Interviewer: The target is a DUF1311 domain-containing protein from the Pseudomonas aeruginosa group: MRRLFGLLFLCATANAAEPTFIQKLDGLAAQCAVDGSRKYTEAELALRDHGESSKQYKAALGDAYTAASSCVQVSLPKGRDALRSEALKSPNLKERLADAYAAWVGYMDWLKTPHSWADDGAQKSAYETARNRLQAEIDIQ

The starting binder is a nanobody of 115 residues: QVQLVESGGGLVQAGGSLRLSCAASGFTLSSGIFYWYRQAPGKEREWVAAIIPGTGYTEYADSVKGRFTISRDNAKNTVYLQMNSLKPEDTAVYYCYVYYDSGYWGQGTQVTVSA

Predicted starting complex, target first:
């Protein structure tokens, strides 16, 4: 009775669409890209304000790597759980799912440190390729 | 060359609204990660909001969630910060920042919120 009333009275959360496997992996990567890049930006501010040899810059740089690495560490099990769940639902896609997940892990590791967004790194390109192949396979179902 | 030009700052009463603009040139908007920062007198520059224009992903500092909205218009190569329910504590110079091939700052635009 309370569970049914909770569902009936909390309909706002029930309107959210369940994200796809690709949307889950993309969302986790976006979060870590934004959080990591923000912390490295704050290290650059410390560099500008206090200088390269300062304790403030060195600490901010260490904090940025720690924050970016922690985002990745927290996110990897979520991606693995999404893979396991999706592979059970779509056994005919297991190979493409595993390929996208493996490339995503490499991309997540790449996000721990700053990179030019003008040029894609090999890990970013590999994930995008594997993700697009998976999406194409999904689309012909 | 990458350039960011901010506009839309000004004086506003508490509870009012302002829309800041950050016009980008020298690169395609979708290729960067954009941030709004602000700096109040005597304080460190602090993060306010972020957007990945390529995906539309957004994040906000806790102090502005529900009041501020970051957005983009790819056709105009511009990022926006809509600031609603403004408080005197929001008084600061607001800076646009992009991480693209390196980091780039705008000149800043003053926002003053009177009681």
């Amino acid at each position: 009775m309370r569970r049914l009333f909770g569902l009936l009275f909390l309909c706002a959360t029930a309107n959210a669409a369940e994200p796809t496997f690709i949307q889950k992996l993309d969302g986790l990567a976006a979060q870590c890209a934004v959080d990591g890049s923000r912390k490295y930006t704050e290290a650059e501010l410390a560099l500008r304000d206090h200088g390269e040899s300062s304790k403030q810059y060195k600490a901010a740089l260490g904090d940025a790597y720690t924050a970016a690495s922690s985002c990745v560490q927290v996110s990897l099990p979520k991606g693995r759980d999404a893979l396991r769940s999706e592979a059970l639902k779509s056994p005919n896609l297991k190979e493409r799912l595993a390929d996208a997940y493996a490339a995503w892990v490499g991309y997540m590791d790449w996000l721990k440190t700053p990179h030019s967004w003008a040029d894609d790194g090999a890990q970013k390109s590999a994930y995008e390729t594997a993700r697009n192949r998976l999406q194409a396979e999904i689309d012909i179902q | 060359q990458v350039q960011l030009v901010e506009s839309g700052g000004g004086l506003v009463q508490a509870g009012g609204s302002l829309r800041l603009s950050c016009a980008a040139s020298g690169f395609t908007l979708s290729s960067g990660i954009f941030y709004w920062y602000r700096q109040a007198p005597g304080k460190e520059r602090e993060w306010v909001a972020a957007i990945i224009p390529g995906t539309g992903y957004t994040e906000y500092a806790d102090s502005v969630k529900g009041r501020f909205t970051i957005s983009r218009d790819n056709a105009k190569n511009t990022v926006y910060l809509q600031m609603n329910s403004l408080k005197p504590e929001d008084t600061a110079v607001y800076y646009c920042y992009v991480y693209y091939d390196s980091g780039y700052w705008g000149q800043g635009t003053q926002v003053t919120v009177s009681a």

Where do they meet?

Designer: Mostly along a helical stretch of the target from D26 to H50, and at a loop carrying W117 and A118. All structures and binding effects here are computed predictions rather than measurements. Numbering runs sequentially along each chain, with no antibody scheme.

The binder's CDR2 covers target A30, Q31 and V34. In CDR1, I33 touches target A33 and W117, and Y35 lies against V34, S37 and R38. CDR3 reaches target T41 and the loop, while framework residues rest on R38, T41 and L45.

Interviewer: The first candidate is I52->H + P53->V + T55->V, all in CDR2. How does it fare?

Designer: Computed binding goes up, and it becomes the current lead. H52 keeps the isoleucine's contact with target A30 but lets go of V34, which binder I33 picks up. Position 53 has no steady contact either way. V55 settles against target D26 and A30, where threonine had no steady hold. Trading a hydroxyl for a methyl plausibly suits the nonpolar A30, but the changes share the credit.

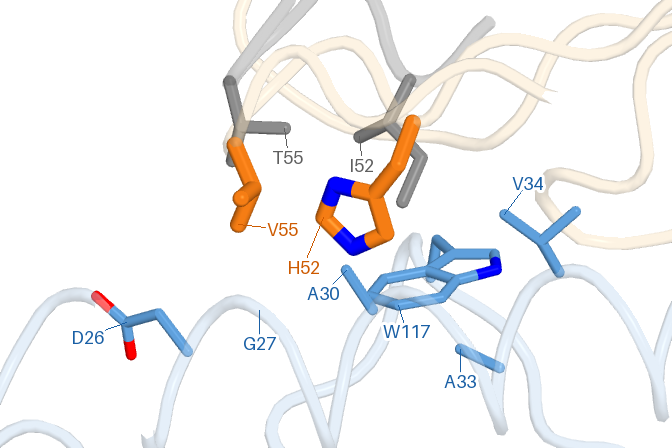
I52->H and T55->V near target D26, A30 and V34, with old side chains gray, new ones orange and target residues blue. In every panel, a dashed line is a polar contact in that particular model; the text goes by what most predictions agree on, which may be fewer bonds.

Interviewer: What about H52->V + V55->N, with Y97->M in CDR3?

Designer: It is a far poorer predicted binder. V52 and N55 only graze target A30, and the contact with D26 goes. M97 still lies on target T41, but binder Y37 leaves it. A looser CDR2 may contribute, though no change is tested alone.

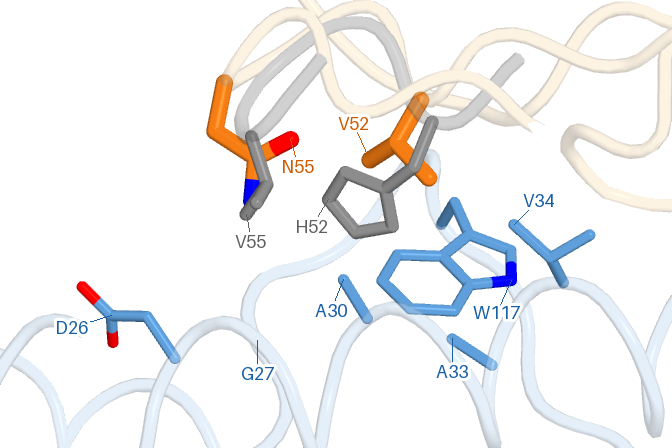
H52->V and V55->N with target D26, A30 and V34.

Interviewer: And H52->R + Y57->V in CDR2, plus Y100->W in CDR3?

Designer: Computed binding falls sharply. The old residues touch target A30, Q31, V34 and the W117 loop, but the candidate has no reliable placement, so there are no new contacts to explain the fall.

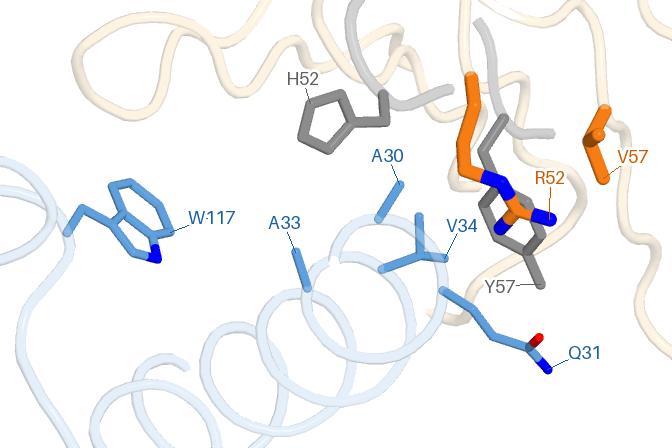
H52->R and Y57->V with target A30, Q31 and V34.

Interviewer: Next is Y57->L + Y99->H + Y100->Q, spanning CDR2 and CDR3.

Designer: Computed binding is about level, so the current lead stays. L57 keeps target A30 and Q31 but loses V34. Position 99 moves from target H115 to W117, and Q100 has no steady contact. New hydrogen bonds may compensate: binder E44 to target H50, binder E59 to target Q31, and binder D101 to target A118 through their backbones.

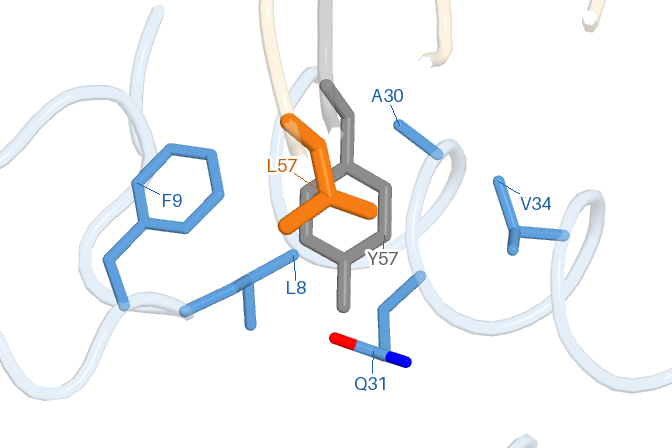
Y57->L with target A30, Q31 and V34.

Interviewer: How does G32->Y in CDR1 do, together with H52->N + Y57->F?

Designer: This is a much poorer predicted binder. G32 only brushes target W117, and Y32 finds no steady partner. N52 and F57 keep their predecessors' contacts. Binder V55 slips off target A30 and binder Y100 stops resting against W117, but these shifts hardly explain so large a drop.

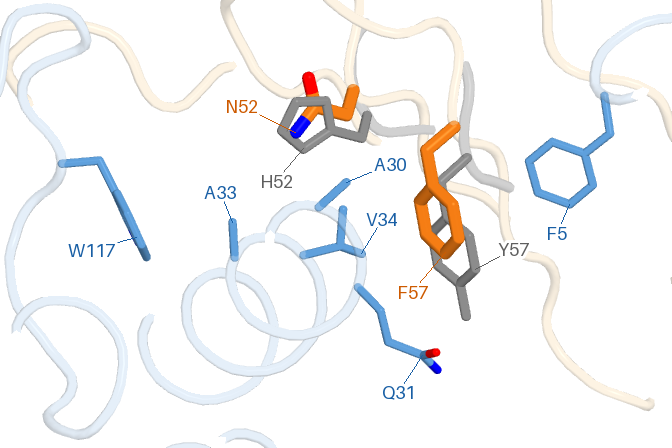
Y57->F and H52->N with target A30, Q31 and V34.

Interviewer: What does D101->G do alone in CDR3?

Designer: It leaves computed binding essentially unchanged. The aspartate skims target S116 and A118. The glycine's backbone hydrogen-bonds to S116, while binder Y100 loses its backbone bonds to S116 and W117. The acidic side chain seems dispensable, and the current lead stands.

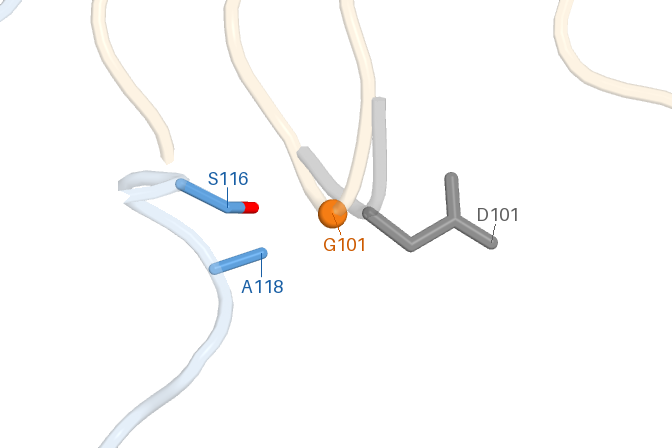
D101->G with target S116 and A118.

Interviewer: Now Y35->W + Y57->F + D101->E, one change in each CDR.

Designer: Computed binding goes down steeply. W35 still lies on target S37 and R38, but lacks the tyrosine's hydrogen bonds to S37 and the backbone of V34 and R38. F57 and E101 touch what their predecessors did. The larger indole may fit badly against the helix, though Y57->F also appears in another large drop and could share the blame.

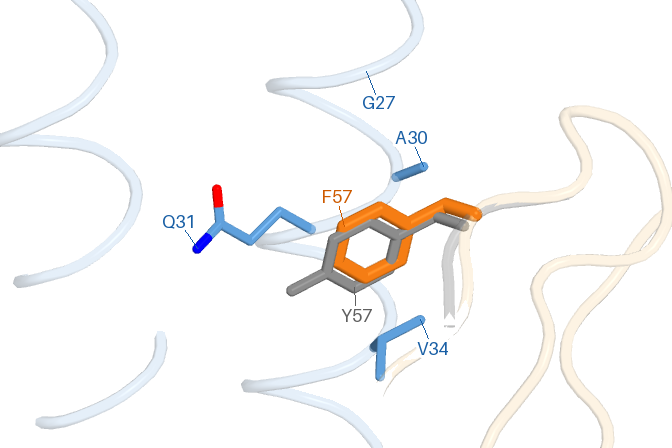
Y57->F with target A30, Q31 and V34.

Interviewer: And G32->R by itself in CDR1?

Designer: It is neither a better nor a poorer predicted binder, and is not kept. The glycine's faint touch on target W117 gives way to no steady contact. Nearby loop contacts loosen while binder E44 bonds to target H50. The arginine itself appears to add nothing.

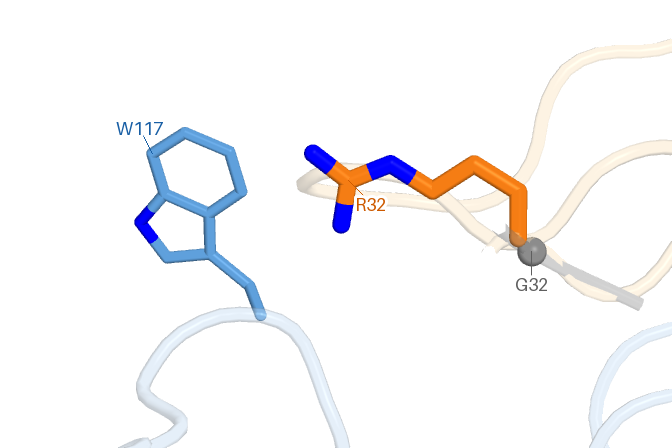
G32->R with target W117.

Interviewer: What happens with H52->I + Y97->D + Y100->I?

Designer: Computed binding drops heavily. The old side chains meet target A30, T41 and the W117 loop, but the new complex is too uncertain to read. Aspartate at 97 would replace a ring on T41 with a charge near the target's acidic E44. That could be costly, but it is only a guess.

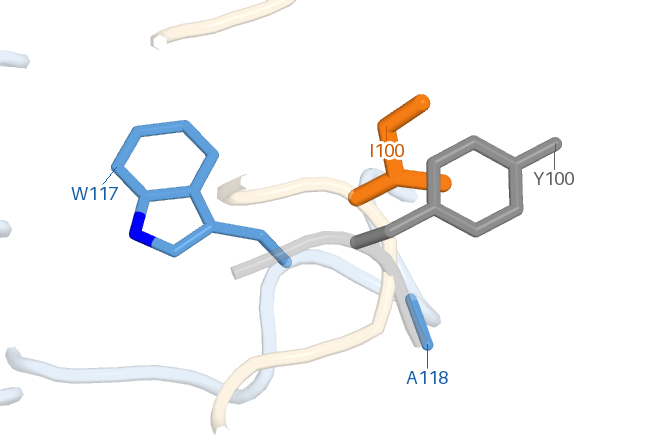
Y100->I with target W117 and A118.

Interviewer: Take A50->V + Y57->H in CDR2, with Y100->L.

Designer: The result is a far poorer predicted binder. V50 presses on target V34, which alanine only grazes. H57 keeps target Q31 but loses A30 and V34, and L100 scarcely reaches W117. Extra bulk at 50 and weaker cover from 57 are both plausible causes.

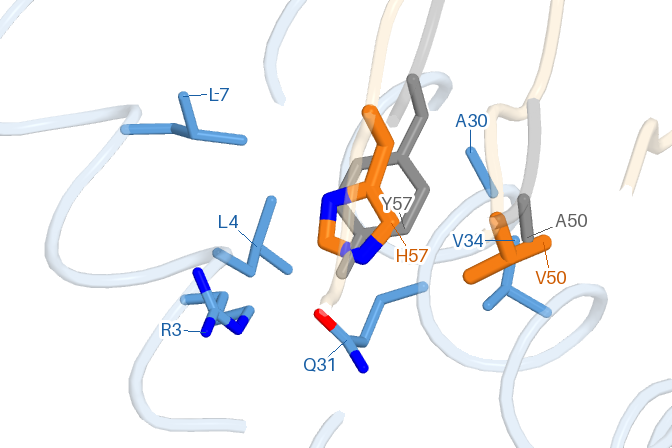
Y57->H and A50->V with target A30, Q31 and V34.

Interviewer: What about Y100->Q alone?

Designer: Computed binding holds about steady, and the current lead remains. Tyrosine lies against target W117 and A118, with backbone bonds to S116 and W117, whereas glutamine just brushes W117. That suggests the tyrosine's contacts matter less than they appear to.

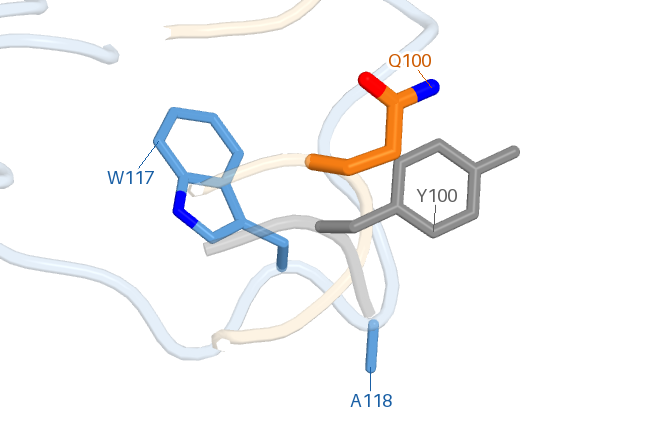
Y100->Q with target W117 and A118.

Interviewer: And Y57->M alone?

Designer: Computed binding goes down. Methionine retains target A30 and Q31 but gives up V34. A flat ring may cover this patch better than a flexible chain. Yet leucine also loses V34 in a candidate that holds level, so either its companion changes compensate or that contact is not the whole explanation.

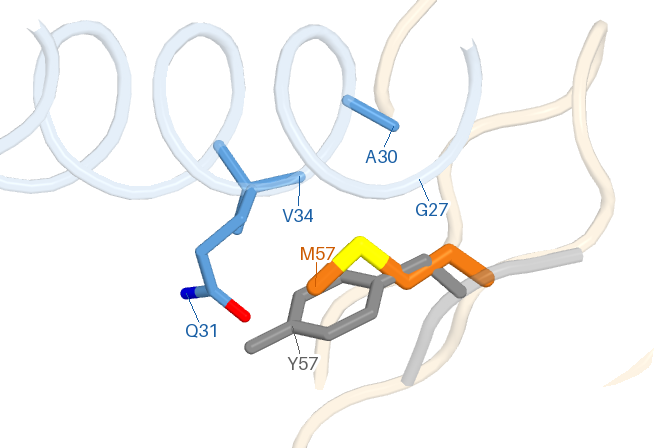
Y57->M with target A30, Q31 and V34.

Interviewer: How about I33->W in CDR1, with H52->I + Y100->I?

Designer: That makes a much poorer predicted binder, with no dependable docking position. Binder I33 bridges target A33, V34 and W117, and tryptophan may be too large there. However, H52->I + Y100->I also occurs in another candidate that cannot be placed, so the cause stays open.

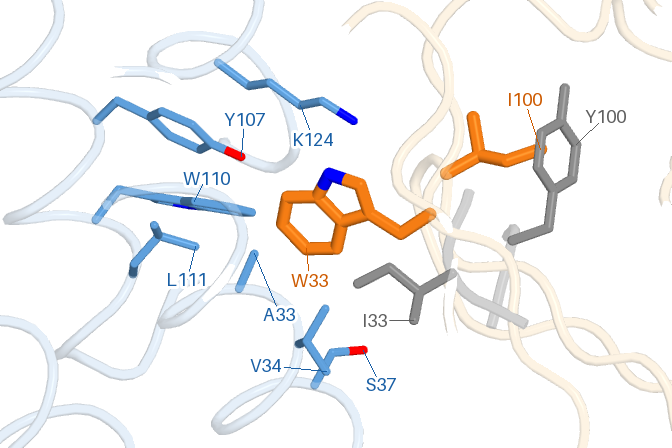
I33->W and Y100->I with target residues including A33, V34 and S37.

Interviewer: What does Y35->R do in CDR1?

Designer: It lowers computed binding. Arginine hydrogen-bonds to target S37 and T41 and still touches R38, but loses the tyrosine's backbone bonds and its packing against S37. A flexible, positive side chain beside target R38 probably suits this spot less than a neutral ring.

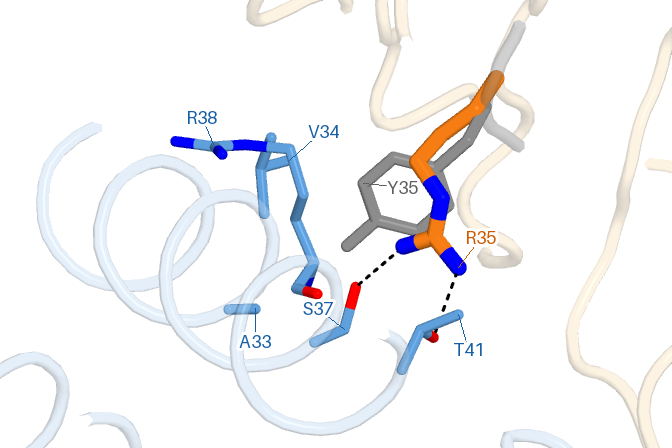
Y35->R with target V34, S37, R38 and T41.

Interviewer: Next, Y35->N + Y57->W + D101->R.

Designer: It is a poorer predicted binder. N35 has no steady contact where tyrosine lay along the helix. W57 touches target Q31 and V34 but not A30, and R101 gains a backbone bond to target A118. Losing the ring at 35 is a plausible cost, though not an isolated one.

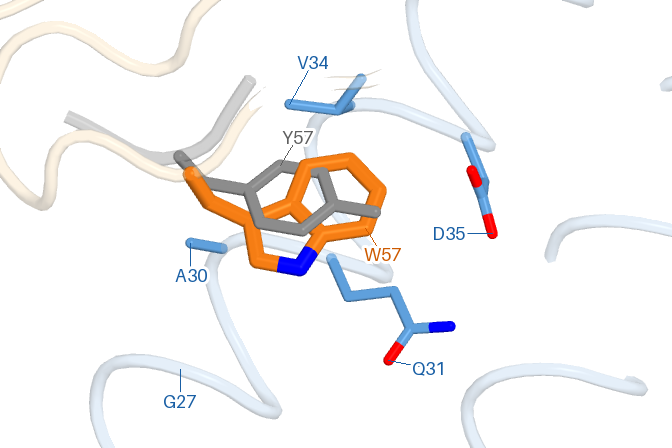
Y57->W with target A30, Q31 and V34.

Interviewer: What about Y99->I in CDR3?

Designer: Computed binding goes up, making this the current lead. Tyrosine rests on target H115, whereas isoleucine sits against S37 and W117. A compact, branched hydrophobe seems to fit well between the helix and the loop. Binder Y100 loses its hold on target S116 and W117, in keeping with its apparently minor role. Binder E44 bonds to target H50 and nears the like-charged D49, but that also happens with G32->R, which brings no gain.

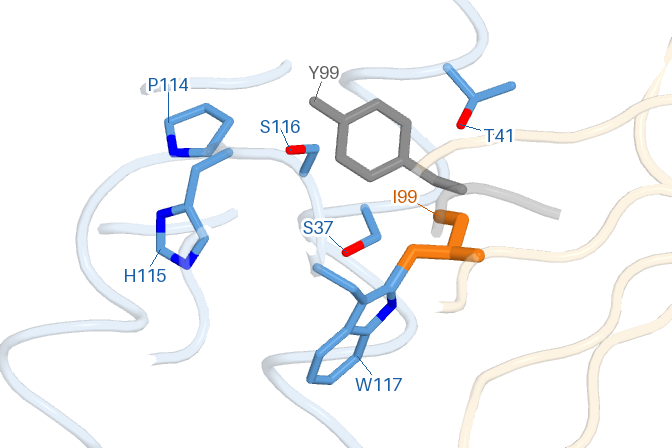
Y99->I with target S37, H115 and W117.

Interviewer: On that background, how does A50->L in CDR2 fare?

Designer: Computed binding falls a long way. Leucine packs against target V34, which alanine hardly reaches, but its neighbours shift. Binder Y35 trades its bond to the V34 backbone for one to S37, binder Y57 leaves target A30, and binder Y37 leaves target E42. Crowding is the likely reading, and it fits the earlier drop involving valine here.

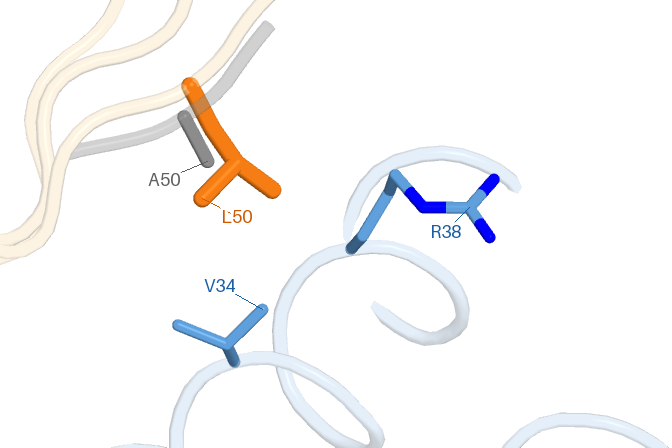
A50->L with target V34 and R38.

Interviewer: And Y35->F?

Designer: Computed binding stays about the same, so the tyrosine is retained. Phenylalanine cannot make its hydrogen bonds to the target's V34 and R38 backbone, but lies against S37 and R38. The ring therefore seems to matter more than the hydroxyl. Candidates with arginine, asparagine or the larger tryptophan here are all poorer predicted binders.

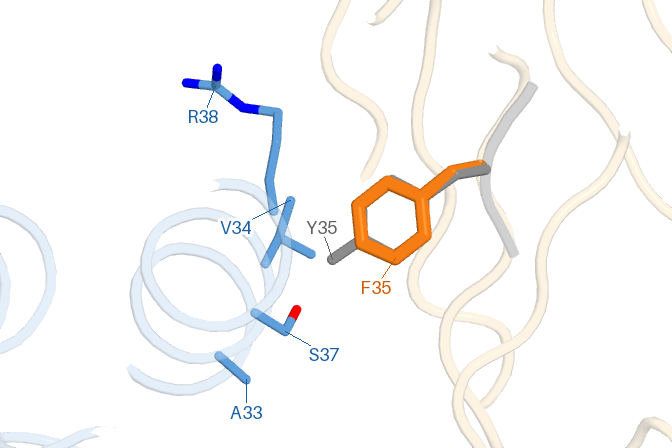
Y35->F with target V34, S37 and R38.

Interviewer: Which design comes out best overall?

Designer: The one carrying I52->H + P53->V + T55->V + Y99->I. It is a better predicted binder than the start, with a confidently modelled interface.

Its sequence is: QVQLVESGGGLVQAGGSLRLSCAASGFTLSSGIFYWYRQAPGKEREWVAAIHVGVGYTEYADSVKGRFTISRDNAKNTVYLQMNSLKPEDTAVYYCYVIYDSGYWGQGTQVTVSA

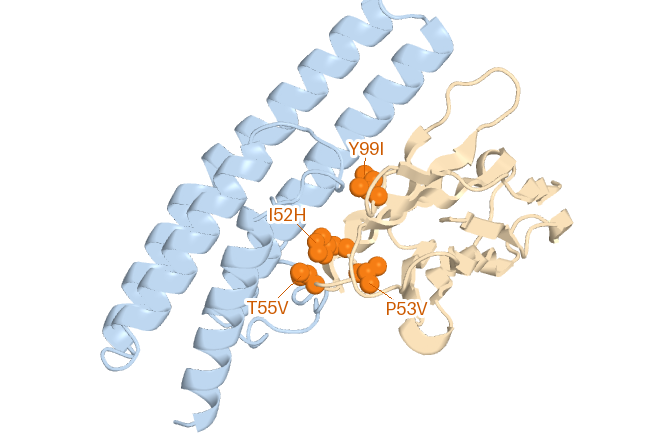
The whole final complex, with the target pale blue, the binder pale orange and side chains that differ from the start as orange spheres.

Interviewer: So what does this target want from a binder?

Designer: The predictions favor close, mostly uncharged cover of its helix. On the binder, that means a tyrosine or phenylalanine ring at 35 against target R38, tyrosine at 57 over A30, Q31 and V34, and a small alanine at 50. Isoleucine at 99 is favored against target S37 and W117. H52, V53 and V55 are supported as a set, with H52 and V55 meeting target A30.

Binder I33, Y97 and the framework's Y37, R45, W47 and W105 complete the contact surface, though none is tested alone. Binder positions 32, 100 and 101 tolerate the single changes tried.

The predictions argue against bulk at 50, arginine at 35 and methionine at 57. An added contact is of little use if it displaces the residues already covering the helix.